The binder covers a mostly helical surface on a DUF2383 domain-containing protein from Thiomonas, where nonpolar and aromatic side chains lie among charged ones. All structures and binding outcomes here are computed, not measured.

Target sequence: MPSRSTDPLQALKTMLDDARKAYLDTLQACDRAVRRGDDSALDALQRDAANRFAVLQHLAQQWPLRAARHTPWTMPDPAAHPSAKQPPHQ

The starting design is a 92-residue minibinder: MSSKELFIEQLLTWLEIVEEYIEAIKAGYIPVRGKKDSSSPYYDGYISREEIRKLIELARSQLSRASEEKRKKILEIIEFLENFLKEAEAND

Modelled complex:
Amino acid sequence: MPSRSTDPLQALKTMLDDARKAYLDTLQACDRAVRRGDDSALDALQRDAANRFAVLQHLAQQWPLRAARHTPWTMPDPAAHPSAKQPPHQ
Amino acid sequence: MSSKELFIEQLLTWLEIVEEYIEAIKAGYIPVRGKKDSSSPYYDGYISREEIRKLIELARSQLSRASEEKRKKILEIIEFLENFLKEAEAND
């Protein structure tokens, strides 16, 4: 059986990953519109980008520990130097 | 604010978020991918190297349209991201 998550946290992670990719795709479309001088397309794409970023922020704020920090992308002071593991991939 | 200016603002905001995320990983605030779920309460927000490369390309494409202050910030973040990619590739 697939280990497909019915876990709310895994579902939230999937939605965040999807929202991040959609935001990046929209930014790439903005870049193409700028480069071709299509101001009308850029106006529409900026609206989409703003909406996608708002969705991303909303989803990120629902992460359990990050709800207390206003945004999940806001990190503790990087100057703090805890003993910690390096980021590997999976 | 013009659409081009708004795009640069959105791009710079995203660049800053990605930079902070990578700094947190390097400082050990964010658990590495593949740790047991019960020990990792943070969303890891994994960003692939390819996504970082696309972001750098976008940022470089917009430098000439950014104000001097924003251009300086964008270049600093690009340098940080490029260094991260070099380190990541060296560790493969």
């Amino acid at each position: 059986m697939p280990s497909r998550s019915t876990d709310p946290l895994q579902a939230l992670k999937t939605m965040l990953d999807d929202a991040r990719k959609a935001y990046l795709d929209t930014l790439q479309a903005c870049d193409r519109a700028v480069r071709r001088g299509d101001d009308s397309a850029l106006d529409a794409l900026q609206r989409d980008a703003a909406n996608r970023f708002a969705v991303l922020q909303h989803l990120a704020q629902q992460w359990p520990l990050r709800a207390a920090r206003h945004t999940p992308w806001t990190m503790p002071d990087p100057a703090a130097h805890p003993s910690a593991k390096q980021p590997p991939h999976q | 604010m013009s659409s081009k200016e708004l795009f640069i603002e959105q791009l710079l905001t995203w660049l800053e978020i990605v930079e902070e995320y990578i700094e947190a990983i390097k400082a050990g605030y964010i658990p590495v991918r593949g740790k047991k779920d019960s020990s990792s309460p943070y969303y890891d927000g994994y960003i692939s190297r390819e996504e970082i490369r696309k972001l750098i390309e976008l940022a470089r494409s917009q430098l000439s349209r950014a104000s001097e202050e924003k251009r300086k910030k964008i270049l600093e973040i690009i340098e940080f991201l490029e260094n991260f990619l070099k380190e990541a590739e060296a560790n493969d």

Each variant makes one or more swaps in the binder and is compared with the incumbent, the best design so far.

## Variant 1: Y42F and Q62K

Is Y42F with Q62K affinity-enhancing, affinity-reducing or affinity-neutral?

Prediction: Strongly affinity-reducing. The binder's loop residue Y42 only grazes target W63, while Q62, in helix 2, hydrogen-bonds to target D31. Lysine could in principle pair with that aspartate, yet no reliable pose emerges. Either swap could be responsible.

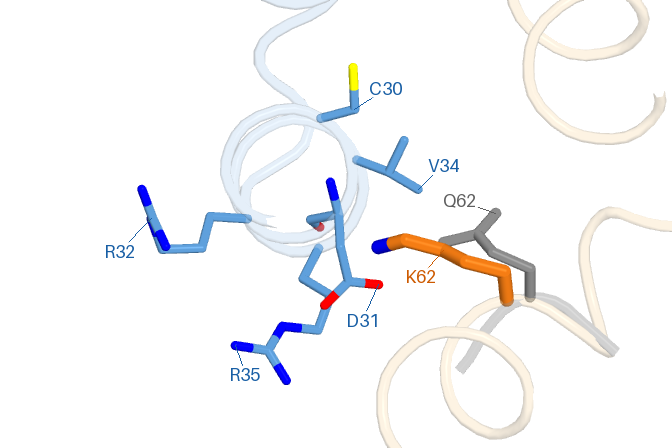
Q62K overlaid on the earlier pose near target D31 and R35, with the old side chain gray, the new one orange and target residues blue. In every panel, a dashed line is a polar contact in that particular model; the text goes by what most predictions agree on, which may be fewer bonds.

## Variant 2: K4E and F7W

Does K4E with F7W bind more strongly or weakly than the incumbent?

Prediction: Much more weakly, with no settled pose. In helix 1, K4 forms a salt bridge with target D39, and F7 rests against target L27, C30, D31 and V34. Charge repulsion and an oversized ring are both plausible causes.

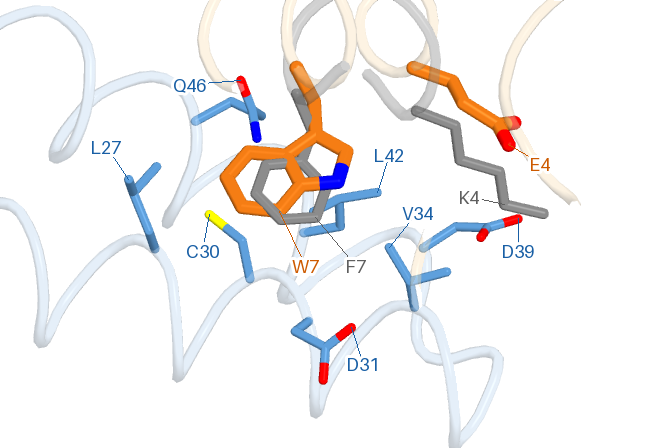
F7W and K4E overlaid on the earlier pose, by target L27, V34 and D39.

## Variant 3: Y43I

Would Y43I be expected to raise or lower binding?

Prediction: Neither, most likely. This loop tyrosine brushes target K13 and W63; isoleucine brushes only W63, and the pose shifts. The ring seems to contribute little. The starting design remains the incumbent.

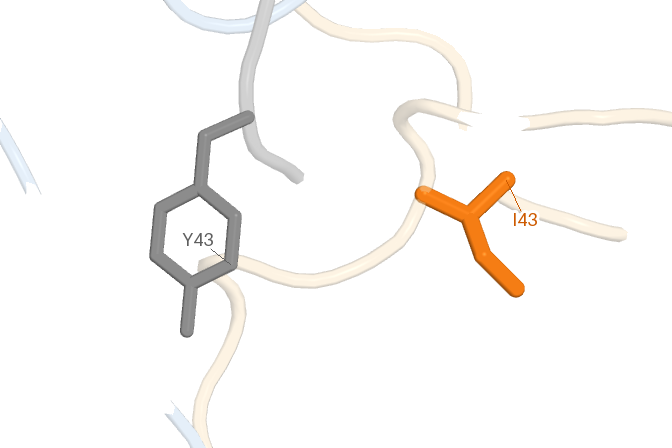
Y43I, with the old binder overlaid on the new pose.

## Variant 4: F7L and E51F

What do F7L and E51F do to complex formation?

Prediction: It is heavily disfavoured, and the binder cannot be placed with confidence. Leucine offers less surface than F7 to the patch around target L27. In helix 2, E51 touches target L24 and forms a salt bridge with target R20, which phenylalanine cannot do. The two effects cannot be separated.

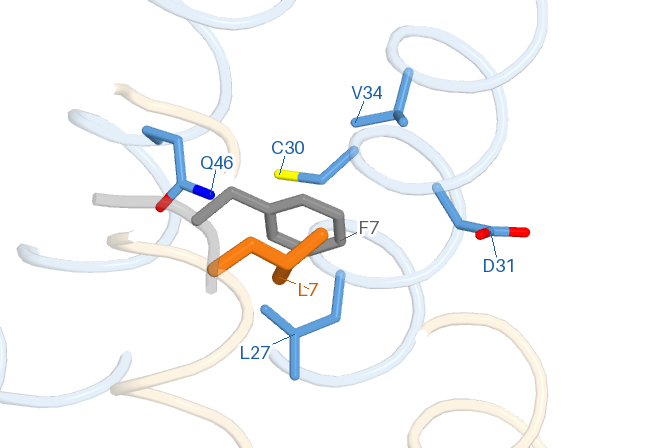
F7L beside target L27, C30 and V34.

## Variant 5: E51R

How does E51R alter recognition of the target?

Prediction: Recognition worsens sharply, leaving no dependable pose. This lone swap puts a positive charge where glutamate paired with target R20, with target K21 nearby. Attraction probably turns into repulsion.

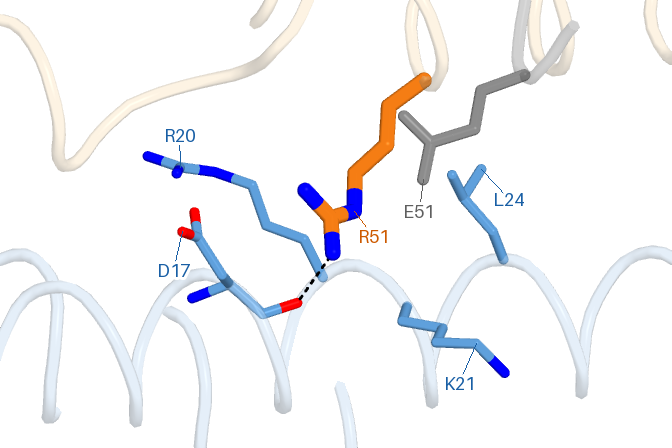
E51R near target R20, K21 and L24.

## Variant 6: D44E and E51G

Is D44E with E51G affinity-enhancing, affinity-reducing or affinity-neutral?

Prediction: Strongly affinity-reducing, with placement uncertain. The binder's loop residue D44 pairs with target K13, and glutamate keeps that charge at greater length. Glycine at 51 removes the partner of target R20 and may loosen helix 2. That seems the harsher swap, but it is not isolated.

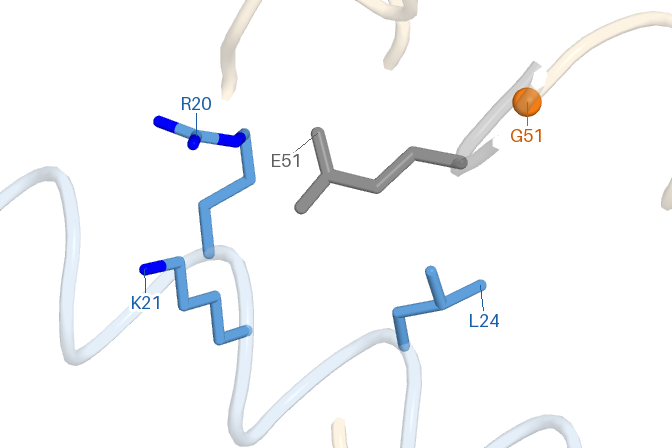
E51G overlaid on the earlier pose, near target R20 and L24.

## Variant 7: A27Y

Is the A27Y variant a stronger or weaker binder than the incumbent?

Prediction: Far weaker. The binder's A27, in helix 1, has no lasting contact with the target, and the tyrosine variant has no reliable pose. Contacts do not explain this, though the large ring might crowd its surroundings.

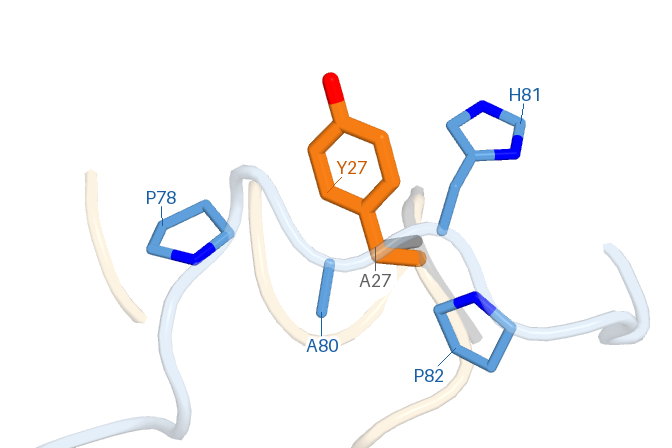
A27Y overlaid on the earlier pose, near target P78, H81 and P82.

## Variant 8: W14R and L58P

Would W14R with L58P raise or lower binding?

Prediction: Lower it greatly, and no convincing pose remains. W14, in helix 1, lies against target R20, Y23, L56 and W73, an unpromising place for another positive charge. L58 meets target L27 and D31 from helix 2, which proline could kink. Either change might suffice.

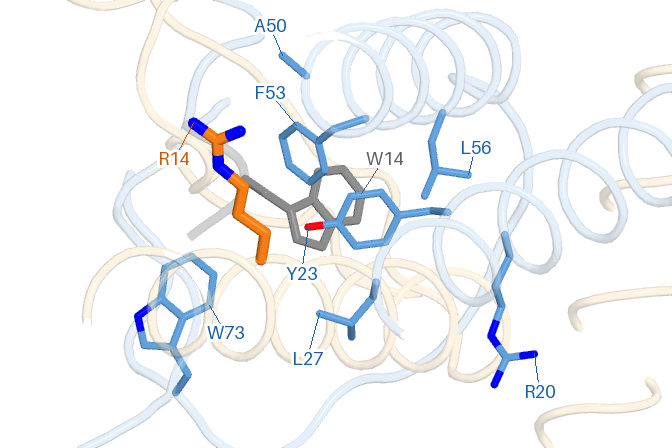
W14R among target R20, Y23, L56 and W73.

## Variant 9: L6F and E51Q

What happens to complex formation with L6F and E51Q?

Prediction: It is strongly disfavoured, with no trustworthy pose. Phenylalanine adds bulk where helix 1 meets target Q46. Glutamine keeps the shape of E51 but lacks its charge for target R20. Every replacement of E51 so far fits a need for that salt bridge, although only E51R was tested alone.

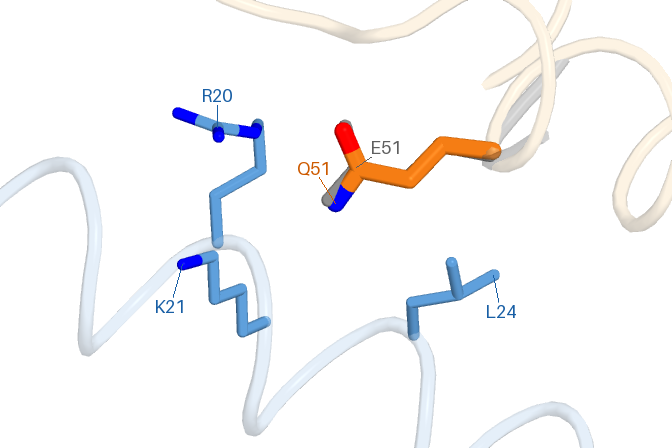
E51Q overlaid on the earlier pose, near target R20 and K21.

## Variant 10: S61N

How does S61N change the way the binder recognises the target?

Prediction: Recognition improves. Serine and asparagine both hydrogen-bond from helix 2 to target D31. The pose shifts, and the binder's S3 stops packing against target D43. The longer amide may reach the aspartate more comfortably, though the contacts show no clear gain. S61N joins the incumbent.

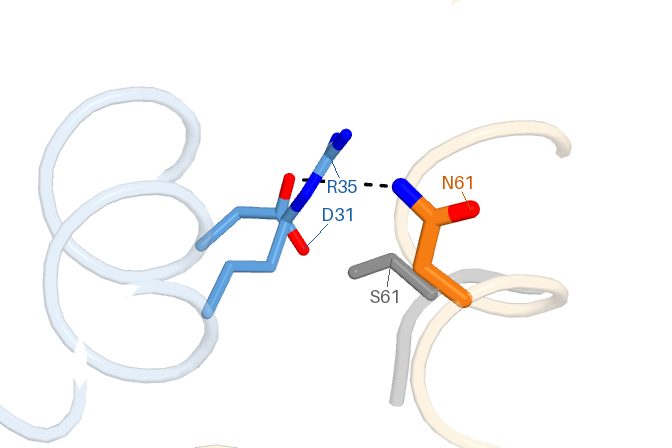
S61N beside target D31 and R35.

## Variant 11: F7G

Is F7G affinity-enhancing, affinity-reducing or affinity-neutral?

Prediction: Strongly affinity-reducing, and no pose is convincing. Glycine leaves nothing to cover target L27, C30, D31 and V34, and it also tends to destabilise helices. As a single swap, it shows that the model depends on this position.

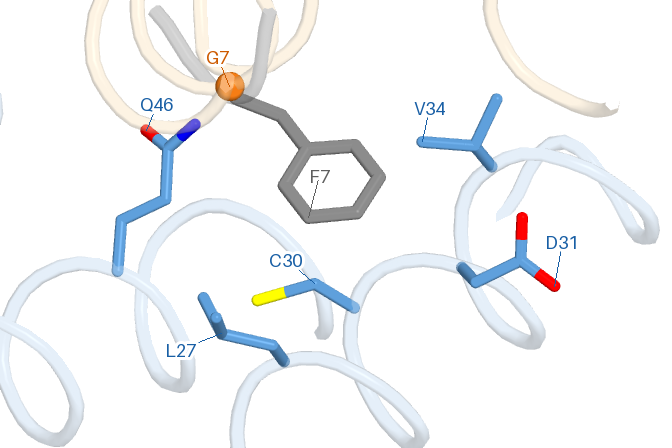
F7G overlaid on the earlier pose, by target L27, C30 and V34.

## Variant 12: W14Y

Does W14Y make a stronger or weaker binder than the incumbent?

Prediction: Stronger. In the incumbent, W14 touches target R20, Y23, L24 and L27. With a shift in pose, tyrosine keeps Y23 and L24, leaves R20 and L27, and reaches target L56. A smaller aromatic ring may settle more easily on this largely nonpolar patch. W14Y is carried forward alongside S61N.

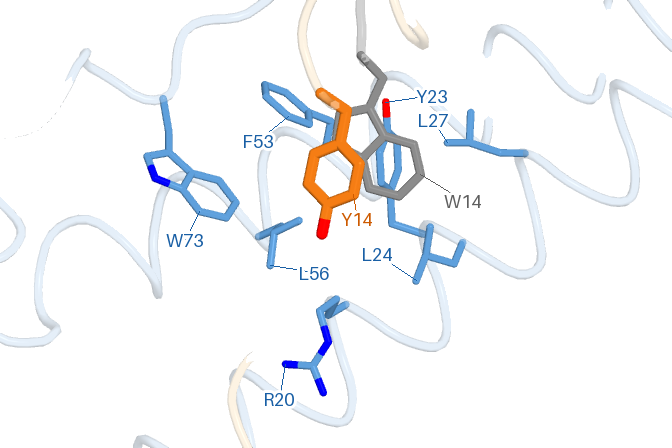
W14Y among target R20, Y23, L24 and L56.

## Variant 13: F7G and Q10I

Would F7G with Q10I be expected to raise or lower binding?

Prediction: Lower it, by a wide margin. In helix 1, F7 gives up its patch and Q10 its hydrogen bond to target Q46. The binder adopts a different pose, with I10 against target L9, L12, K13 and W63, and G7 just grazing W63. These new contacts do not make up for F7G, already damaging alone.

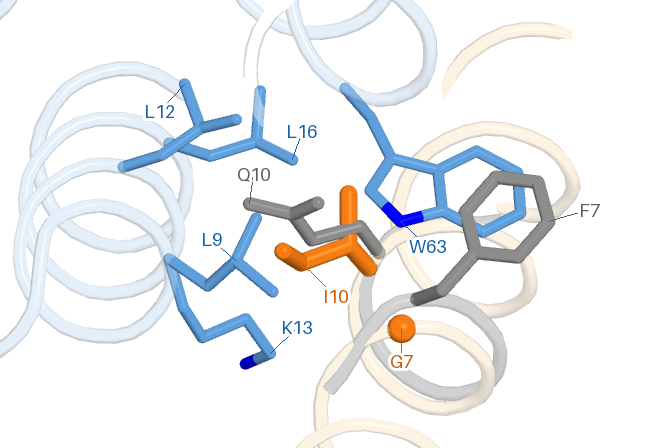
Q10I and F7G near target L9, L12 and W63, with the old binder overlaid on the new pose.

## Variant 14: Y21T

What does Y21T do to complex formation?

Prediction: It is essentially unaffected. Neither tyrosine nor threonine holds a steady target contact from this helix 1 position, so there seems little to lose, although the pose shifts. The incumbent keeps Y21.

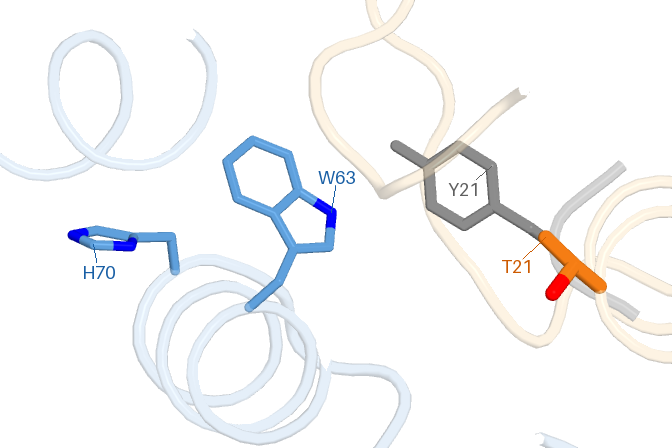
Y21T near target W63 and H70.

## Variant 15: L6E

How does L6E alter recognition of the target?

Prediction: Recognition is about the same. Glutamate lies against target Q46 as leucine did, and in the shifted pose the binder's F7 also reaches Q46. This polar neighbour apparently accepts either side chain. L6 stays.

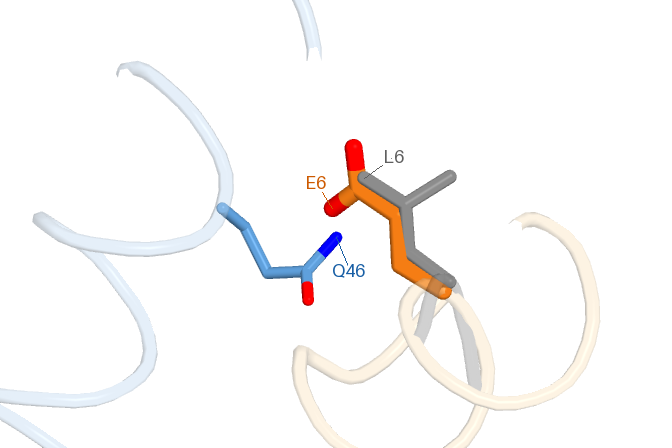
L6E beside target Q46, with the old binder overlaid on the new pose.

## Variant 16: Q10R and L58I

Is Q10R with L58I affinity-enhancing, affinity-reducing or affinity-neutral?

Prediction: Affinity-enhancing. R10 keeps the hydrogen bond to target Q46, adds one to its backbone, lies along target A49 and A50, and forms a salt bridge with target D77. Arginine suits such a site, with a long nonpolar stem and a charged tip. I58 touches target L27, Q28 and D31, as leucine did.

As the pose shifts, the binder's Y14 trades target L24 for L27, while its I17 gains target M75 and its K54 gains target L24. The new contacts point to R10, but neither swap is tested alone. Both are kept.

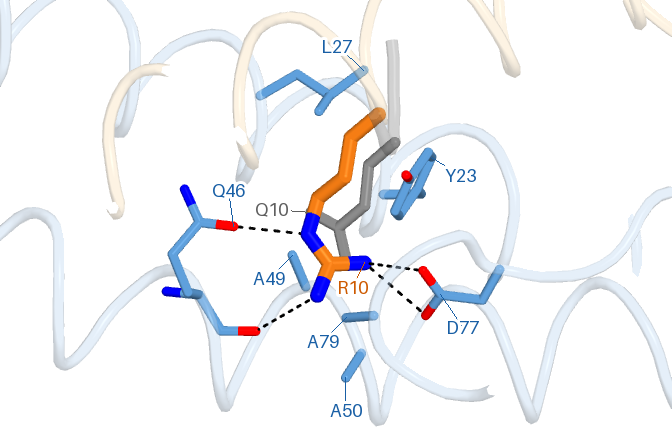
Q10R among target Q46, A49, A50 and D77.

## What the target wants

The best design carries Q10R, W14Y, L58I and S61N. It is predicted to bind far better than the starting design, with a confidently modelled interface.

Final sequence: MSSKELFIERLLTYLEIVEEYIEAIKAGYIPVRGKKDSSSPYYDGYISREEIRKLIEIARNQLSRASEEKRKKILEIIEFLENFLKEAEAND

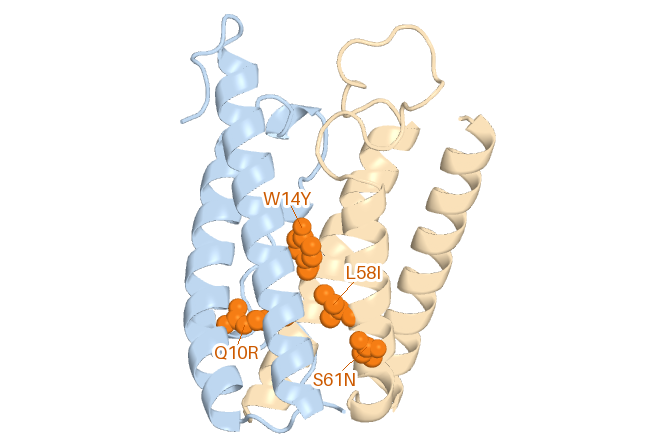
The final complex, with the target pale blue, the binder pale orange and the changed side chains as orange spheres.

The predictions favour nonpolar cover from the binder's two contacting helices: phenylalanine at 7 against target L27, C30 and V34, tyrosine over tryptophan at 14 against target Y23 and L27, and an aliphatic side chain at 58. The binder's I17, never varied, extends this cover to target F53, W73 and M75.

Around it, they favour matched polar partners: glutamate at 51 for target R20, asparagine at 61 beside Q62 for target D31, and probably arginine at 10 for target Q46 and D77. The binder's K4 pairs with target D39, though its contribution is not isolated. Binder positions 6, 21 and 43 each tolerate a swap without gain.

The clearest things to avoid in the binder are glycine at 7, a positive charge at 51 and tyrosine at 27. Arginine at 14 and proline at 58 are also suspect, but are seen only together.